# Minibinder design review: Peptidase A2 domain-containing protein

The target is a Peptidase A2 domain-containing protein from Xanthomonadales.

Target sequence: MHGVDLGFQVRGDGQRSMHFPSMPMTVAGEELHVLLDTGATATLGEDAAAVFGLPAGTPVGTSFIEREVFERWAAAHPEWRVLGRGDALRGQSFRMIEVPELVIGGLAIGPVWFTERPPGAFQKYMASMMDRPTWGALGGSAFRHVRMVVDYPAARAWFSPGPKPTR

Starting binder sequence: QSKLTIPPAFEGHPVTVIYDEDTGEFTSKADPGVKVTATKDDKDIFTITVKVGDKEKVFEYKEEEVASMQNIQ

Here is the predicted structure of the unmutated complex.
């Protein structure tokens, strides 16, 4: 069983004040903390639609990463696929990057598509609701590779290899 | 959509601020005893002030940052 500790914001009396869990992941040897967000959704832009074999405008499960990390990954790993028009949101277009492998709870999974978010999306916008700084979110593009059990009272999640996605 | 949601939290109290892009109006939801003010300036910067008792925090967000986060669930 591959487990991680979930981080929840707590008050001075130790009670949880927010319901947003942080979790660690490791990408290319770097540990990053991210929001566990099973509802993370991208609306496919033209470049992503072509790659995913789906119509543009189709909602899909995704994961998110702030631009600073996105750019660091792309620069260090020119072989990782980058899509210019990955996500279309409110007249904006965001890139996607395919991370071939990442590790959660000692379990290697991949590939995982991450959708770019602008600076401050997690470090500022989400910061007041989290127990620690986070750089992104893990969602359906990661969790499609696993069976996941979340124990909110114990603040733990466990992962095991899931069935291979068809399609 | 004409509405933008901004969920700051302070002193363990969640706050939901909604900005209507069509009317320029703010609404907010917060726990009893939590006071919230919200403005947007001519540079599209939101300023949200949250007071809990005698403690206060000011949050600043660019409108484009808020818009990019409307699909986080």
């Amino acid at each position: 069983m591959h487990g991680v500790d979930l981080g929840f914001q707590v008050r001075g009396d130790g009670q949880r004040s927010m319901h947003f869990p942080s979790m660690p992941m490791t990408v290319a040897g770097e540990e990053l903390h991210v929001l566990l967000d099973t509802g993370a959704t991208a609306t496919l832009g033209e470049d992503a639609a072509a790659v995913f074999g789906l119509p543009a405008g189709t909602p899909v499960g995704t994961s998110f990463i702030e631009r600073e990390v996105f750019e660091r990954w792309a620069a260090a790993h020119p072989e990782w696929r980058v899509l210019g028009r990955g996500d279309a949101l409110r007249g904006q277009s965001f890139r996607m990057i395919e991370v071939p492998e990442l590790v959660i709870g000692g379990l290697a999974i991949g590939p995982v598509w991450f959708t770019e978010r602008p600076p401050g999306a997690f470090q500022k916008y989400m910061a007041s609701m989290m127990d620690r700084p986070t750089w992104g979110a893990l969602g359906g593009s990661a969790f499609r590779h696993v069976r996941m059990v979340v124990d909110y009272p114990a603040a733990r999640a466990w992962f095991s290899p899931g069935p291979k996605p068809t399609r | 959509q004409s509405k933008l949601t901004i969920p700051p939290a302070f002193e363990g109290h969640p706050v939901t601020v909604i900005y209507d892009e069509d009317t320029g109006e703010f609404t907010s939801k917060a726990d009893p005893g939590v006071k919230v003010t919200a403005t947007k300036d001519d540079k599209d910067i939101f300023t949200i002030t949250v007071k809990v008792g005698d403690k206060e925090k000011v949050f600043e967000y660019k409108e484009e940052e808020v818009a990019s986060m409307q699909n986080i669930q």

All structures and changes in binding described here are computed predictions, not measurements.

## 1. Q70W

With Q70W, predicted binding drops far below that of the starting design. The binder's loop residue Q70 only grazes target R90 and Y125, yet with tryptophan there the binder cannot be placed reliably. The site may lack room for a large ring, and Q70 stays.

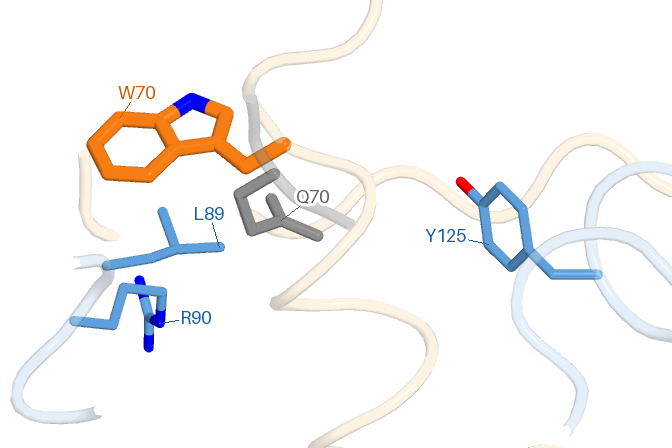
Q70W near target L89, R90 and Y125, with the old side chain gray, the new one orange and target residues blue. In every panel, a dashed line is a polar contact in that particular model; the description keeps to bonds found in a majority of the models.

## 2. L4R

As a result of L4R, predicted affinity decreases sharply. L4, in the binder's first strand, rests against target R90, while the mutant has no dependable binding position. Putting one positive charge beside another is a plausible cause, and L4 is retained.

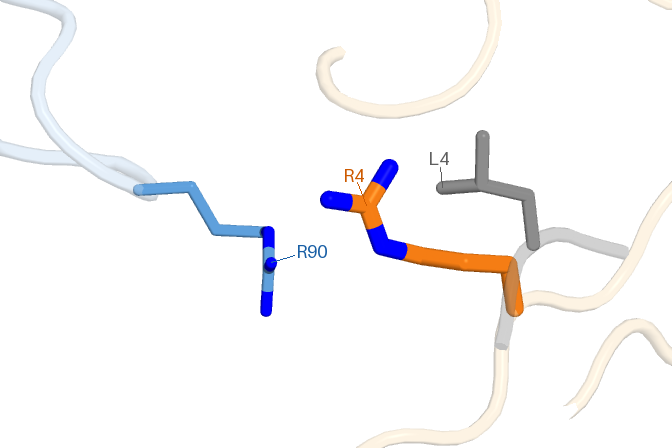
L4R beside target R90.

## 3. E65W

Against the target, the E65W mutant is predicted to perform far better than the starting design. E65, in the binder's helix, forms a salt bridge with target K124. Tryptophan instead hydrogen-bonds to the backbone of target P119 and lies against G120, A121, K124 and Y125.

Elsewhere, binder Y61 gains a hydrogen bond to target S128, and binder I72 reaches target D37. Binder T5 and P7 lose their contacts with target Y125, and binder A9 its hydrogen bond to target S128. The indole ring, which offers both a broad surface and a hydrogen-bond donor, seems to more than repay these losses. E65W is carried forward.

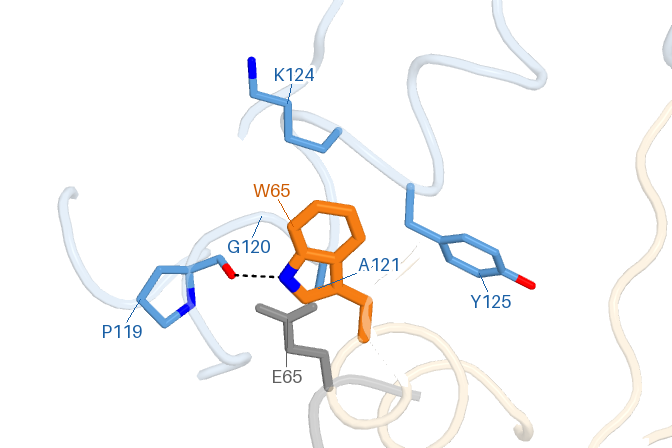
E65W among target P119, G120, A121, K124 and Y125.

## 4. E21Q

Against the best design so far, E21Q likely ties on predicted binding. The salt bridge from this binder loop to target R90 fades to a marginal contact, and binder A9 leaves target M18. The bridge appears dispensable here, but removing it gains nothing, so E21 stays.

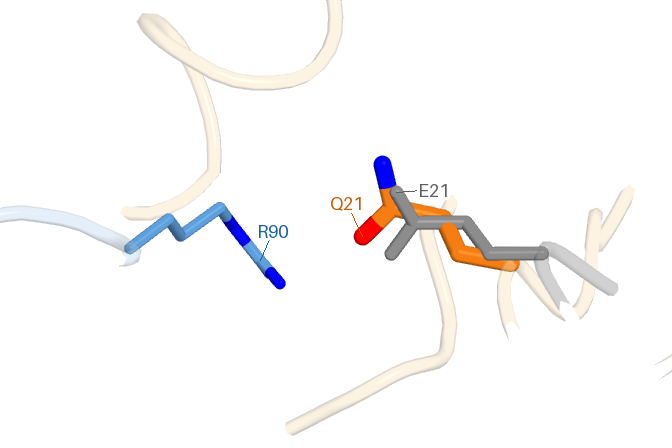
E21Q beside target R90.

## 5. E64F

With E64F, binding drops steeply, per the model. E64, in the binder's helix, scarcely reaches target P118, but the mutant yields no trustworthy complex. That slight contact does not explain the loss, and E64 stays.

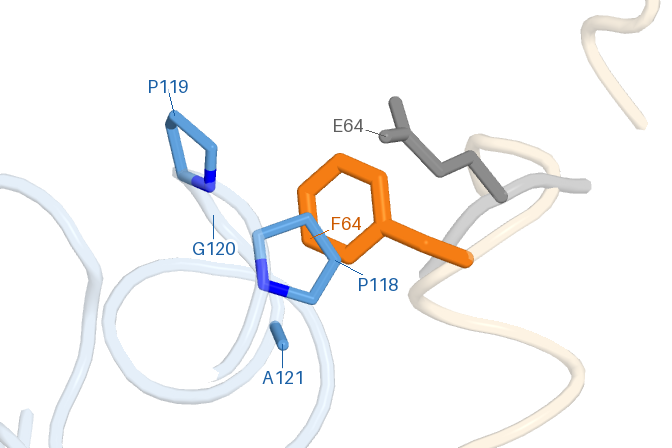
E64F laid onto the earlier design's pose, with target P118, P119, G120 and A121.

## 6. W65H

As a result of W65H, computed affinity decreases greatly. Histidine keeps the hydrogen bond to the backbone of target P119 and meets P118, but gives up G120, A121, K124 and Y125. The shifts elsewhere that accompanied E65W also reverse. This suggests that the hydrogen bond is insufficient without the larger ring, and W65 is kept.

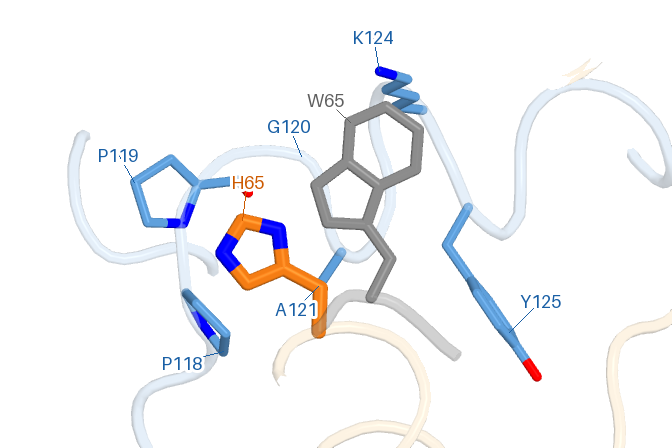
W65H among target P118, P119, G120, A121, K124 and Y125.

## 7. F59M

The F59M mutant is expected to perform on par with the best design so far. F59, in the binder's sixth strand, now only brushes target S128, and methionine makes no lasting target contact. The position seems peripheral, and F59 remains.

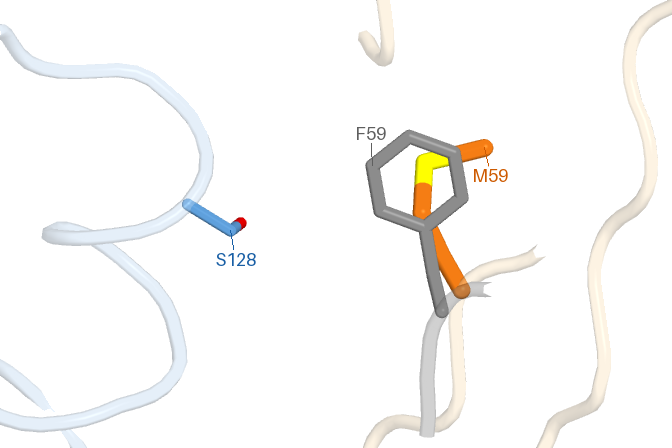
F59M near target S128.

## 8. P7R

Against the best design so far, P7R likely loses on modelled binding. The binder's loop proline sits against target M129, whereas arginine only skims M18, Y125 and M129. A compact nonpolar ring probably suits this hydrophobic patch better than a long charged chain, and P7 stays.

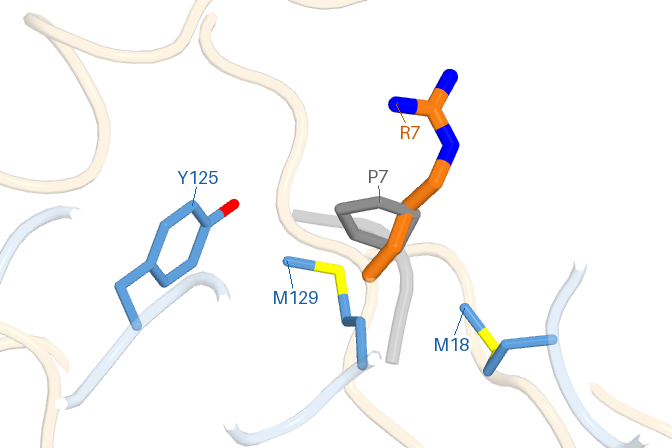
P7R near target M18, Y125 and M129.

## 9. M69R

With M69R, predicted binding drops heavily. M69, in the loop after the binder's helix, nestles among target R117, A121, F122, Y125 and M126. The mutant has no reliable docked position, plausibly because it would bury a positive charge in a largely nonpolar pocket beside target R117. The mutation is dropped.

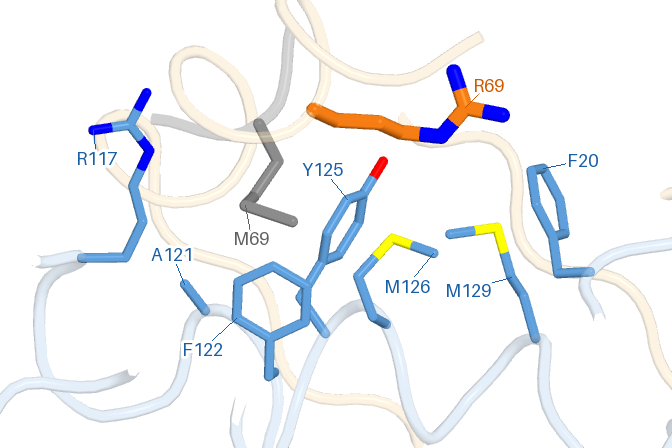
M69R among target F20, R117, A121, F122, Y125, M126 and M129.

## 10. E64Q

As a result of E64Q, expected affinity decreases sharply. Binder E64 has only a glancing contact with target P118, and with glutamine the binder's placement becomes uncertain. Glutamine preserves size but, like phenylalanine, removes the negative charge, so charge may be what matters. E64 is retained.

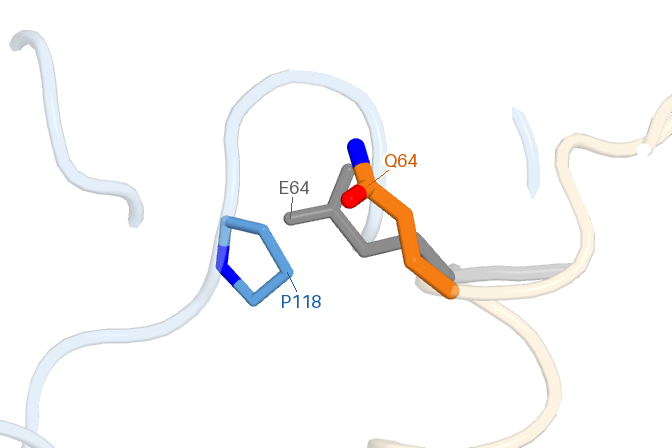
E64Q laid onto the earlier design's pose, with target P118.

## 11. M69L

The M69L mutant is predicted to perform better than the best design so far. Leucine keeps methionine's contacts with target A121, F122, Y125 and M126 and trades R117 for F64. Binder P7 also reaches target F20, binder E63 forms a salt bridge with target R90, and binder S68 settles against target R117. A branched, less flexible hydrophobic side chain may fit this aromatic pocket more snugly. M69L is carried forward alongside E65W.

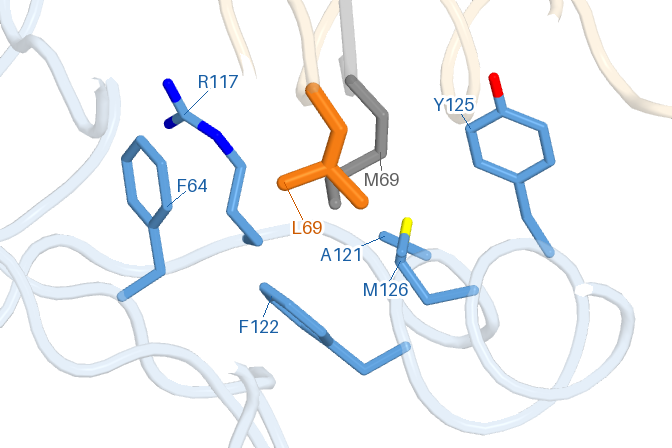
M69L among target F64, R117, A121, F122, Y125 and M126.

## 12. G12D

Against the best design so far, G12D likely loses on predicted binding, by a wide margin. The binder's loop glycine hardly meets target R11 and S17, while aspartate forms a salt bridge with R11. Other contacts appear too, including a bridge from binder E60 to target K124.

However, binder P7, A9 and E21 lose their respective contacts with target F20, M18 and R90. The loop may depend on glycine's backbone freedom, or the new bridge may pull the binder out of position. G12 stays.

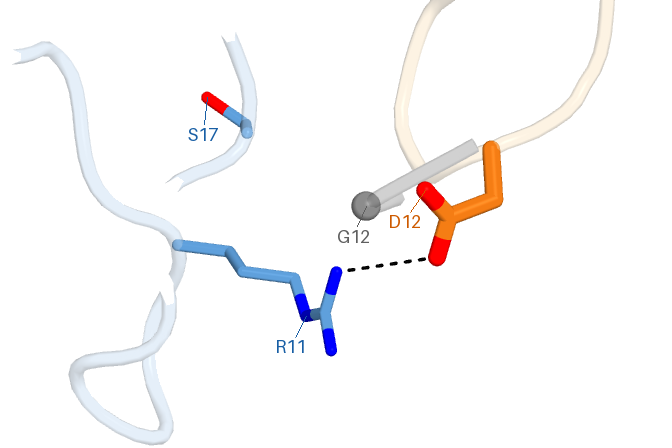
G12D near target R11 and S17.

## 13. P7R

With P7R tried in the L69 background, binding drops, per the model. Binder P7 now lies against both target F20 and M129, while arginine merely grazes M18 and M129. Binder L69 gains target R117, but binder Q73 loses its hydrogen bonds to target T38. Lost nonpolar contact is again a likely cause, and P7 remains.

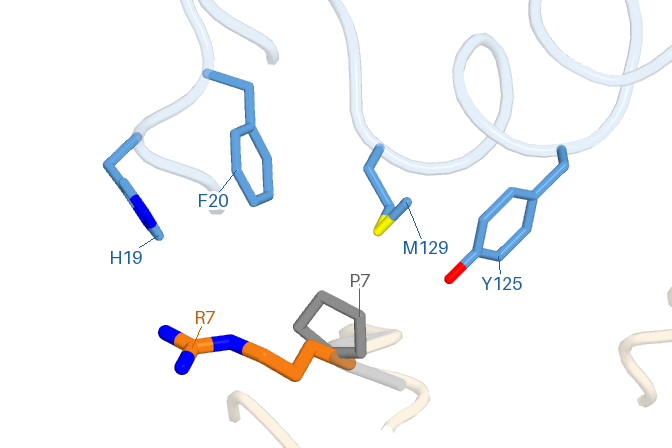
P7R near target H19, F20, Y125 and M129.

## 14. V66L

As a result of V66L, modelled affinity decreases greatly. At this position in the binder's helix, both side chains touch target Y125. Binder I72 gains target L35, and binder Q73 loses a hydrogen bond to target T38. These small shifts do not readily explain the loss, though the longer leucine may crowd the site. V66 is kept.

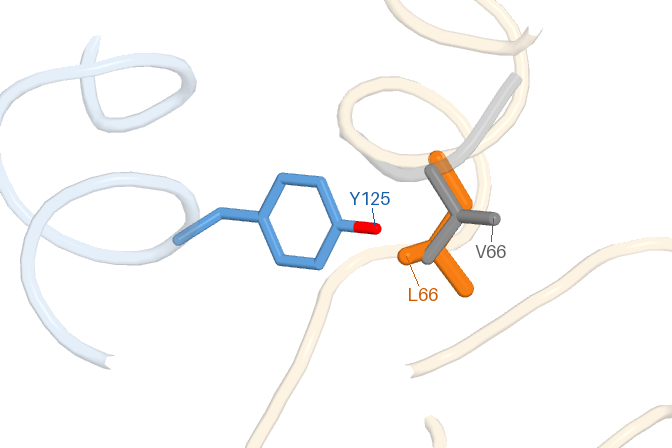
V66L beside target Y125.

## 15. W65E

The W65E mutant, which restores the starting residue, is predicted to perform far worse than the best design so far. Glutamate regains the salt bridge with target K124 and still touches G120 and A121, but loses Y125 and the hydrogen bond to P119. A backbone hydrogen bond gained between binder E60 and target K124 does not compensate. Tryptophan's advantage holds with either methionine or leucine at binder position 69, and W65 stays.

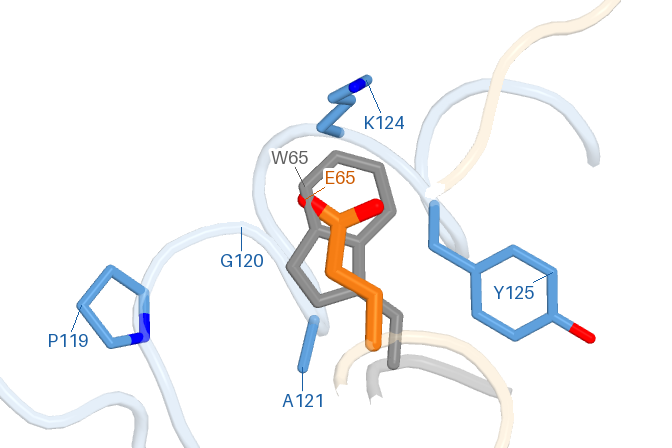
W65E among target P119, G120, A121, K124 and Y125.

## 16. Y61W

Against the best design so far, Y61W likely loses heavily on computed binding. Y61, in the binder's sixth strand, leans on target Y125 and hydrogen-bonds to S128, and tryptophan keeps only the Y125 contact. Binder I72 gains target L35, but the contacts that binder P7, E63 and S68 acquired with M69L disappear. Either the missing hydroxyl or the added bulk could be responsible. Y61 is retained.

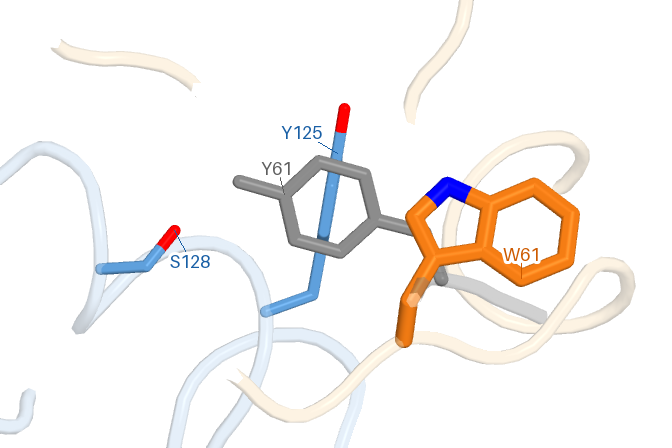
Y61W beside target Y125 and S128.

## 17. E64Q

With E64Q tried in the L69 background, predicted binding drops steeply. Binder E64 now rests against target P118, which glutamine scarcely reaches. The contacts that binder P7, E63 and S68 acquired with M69L are also lost. Charge again seems important, although E64 shows no salt bridge to the target. E64 stays.

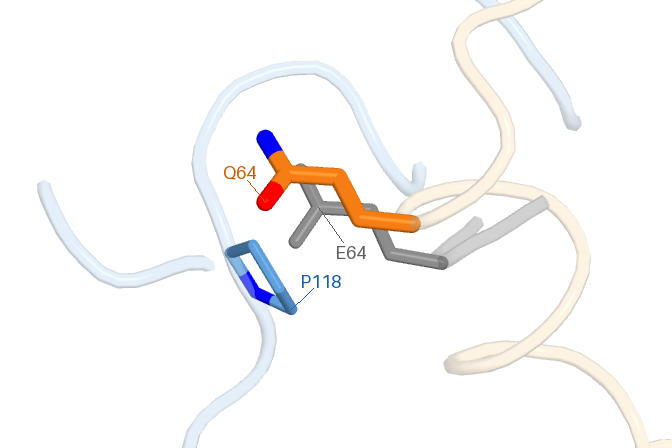
E64Q beside target P118.

## The final design

The best design overall carries E65W and M69L. It is predicted to bind far better than the starting design, and its interface is modelled with confidence.

Final binder sequence: QSKLTIPPAFEGHPVTVIYDEDTGEFTSKADPGVKVTATKDDKDIFTITVKVGDKEKVFEYKEEWVASLQNIQ

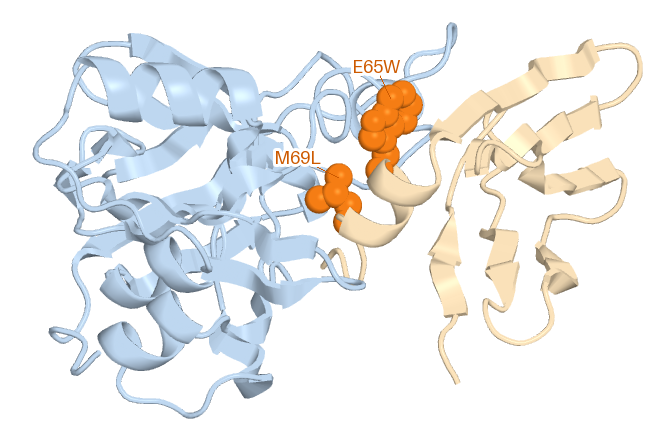
The final complex, with the target pale blue, the binder pale orange and the side chains from E65W and M69L as orange spheres.

## What this target wants from a binder

The predictions favor well-fitted hydrophobic contact around the target's stretch from R117 to M129. At binder position 65 they favor tryptophan, which covers target G120, A121, K124 and Y125 while hydrogen-bonding to the P119 backbone. At binder position 69 they favor leucine, in the pocket formed by target F64, A121, F122, Y125 and M126.

Around these anchors, they favor keeping binder Y61 and the small V66 against target Y125, and the compact binder P7 against target F20 and M129. Binder L4, G12, Q70 and the acidic E64 are also worth preserving despite their modest contacts. Binder positions 21 and 59 each tolerate the one substitution tried.

The predictions disfavor arginine at binder positions 4, 7 and 69, larger side chains at 61, 66 and 70, histidine or glutamate at 65, and neutral replacements at 64. Salt bridges alone are a poor guide: G12D and W65E both add them, and both are predicted to bind far worse.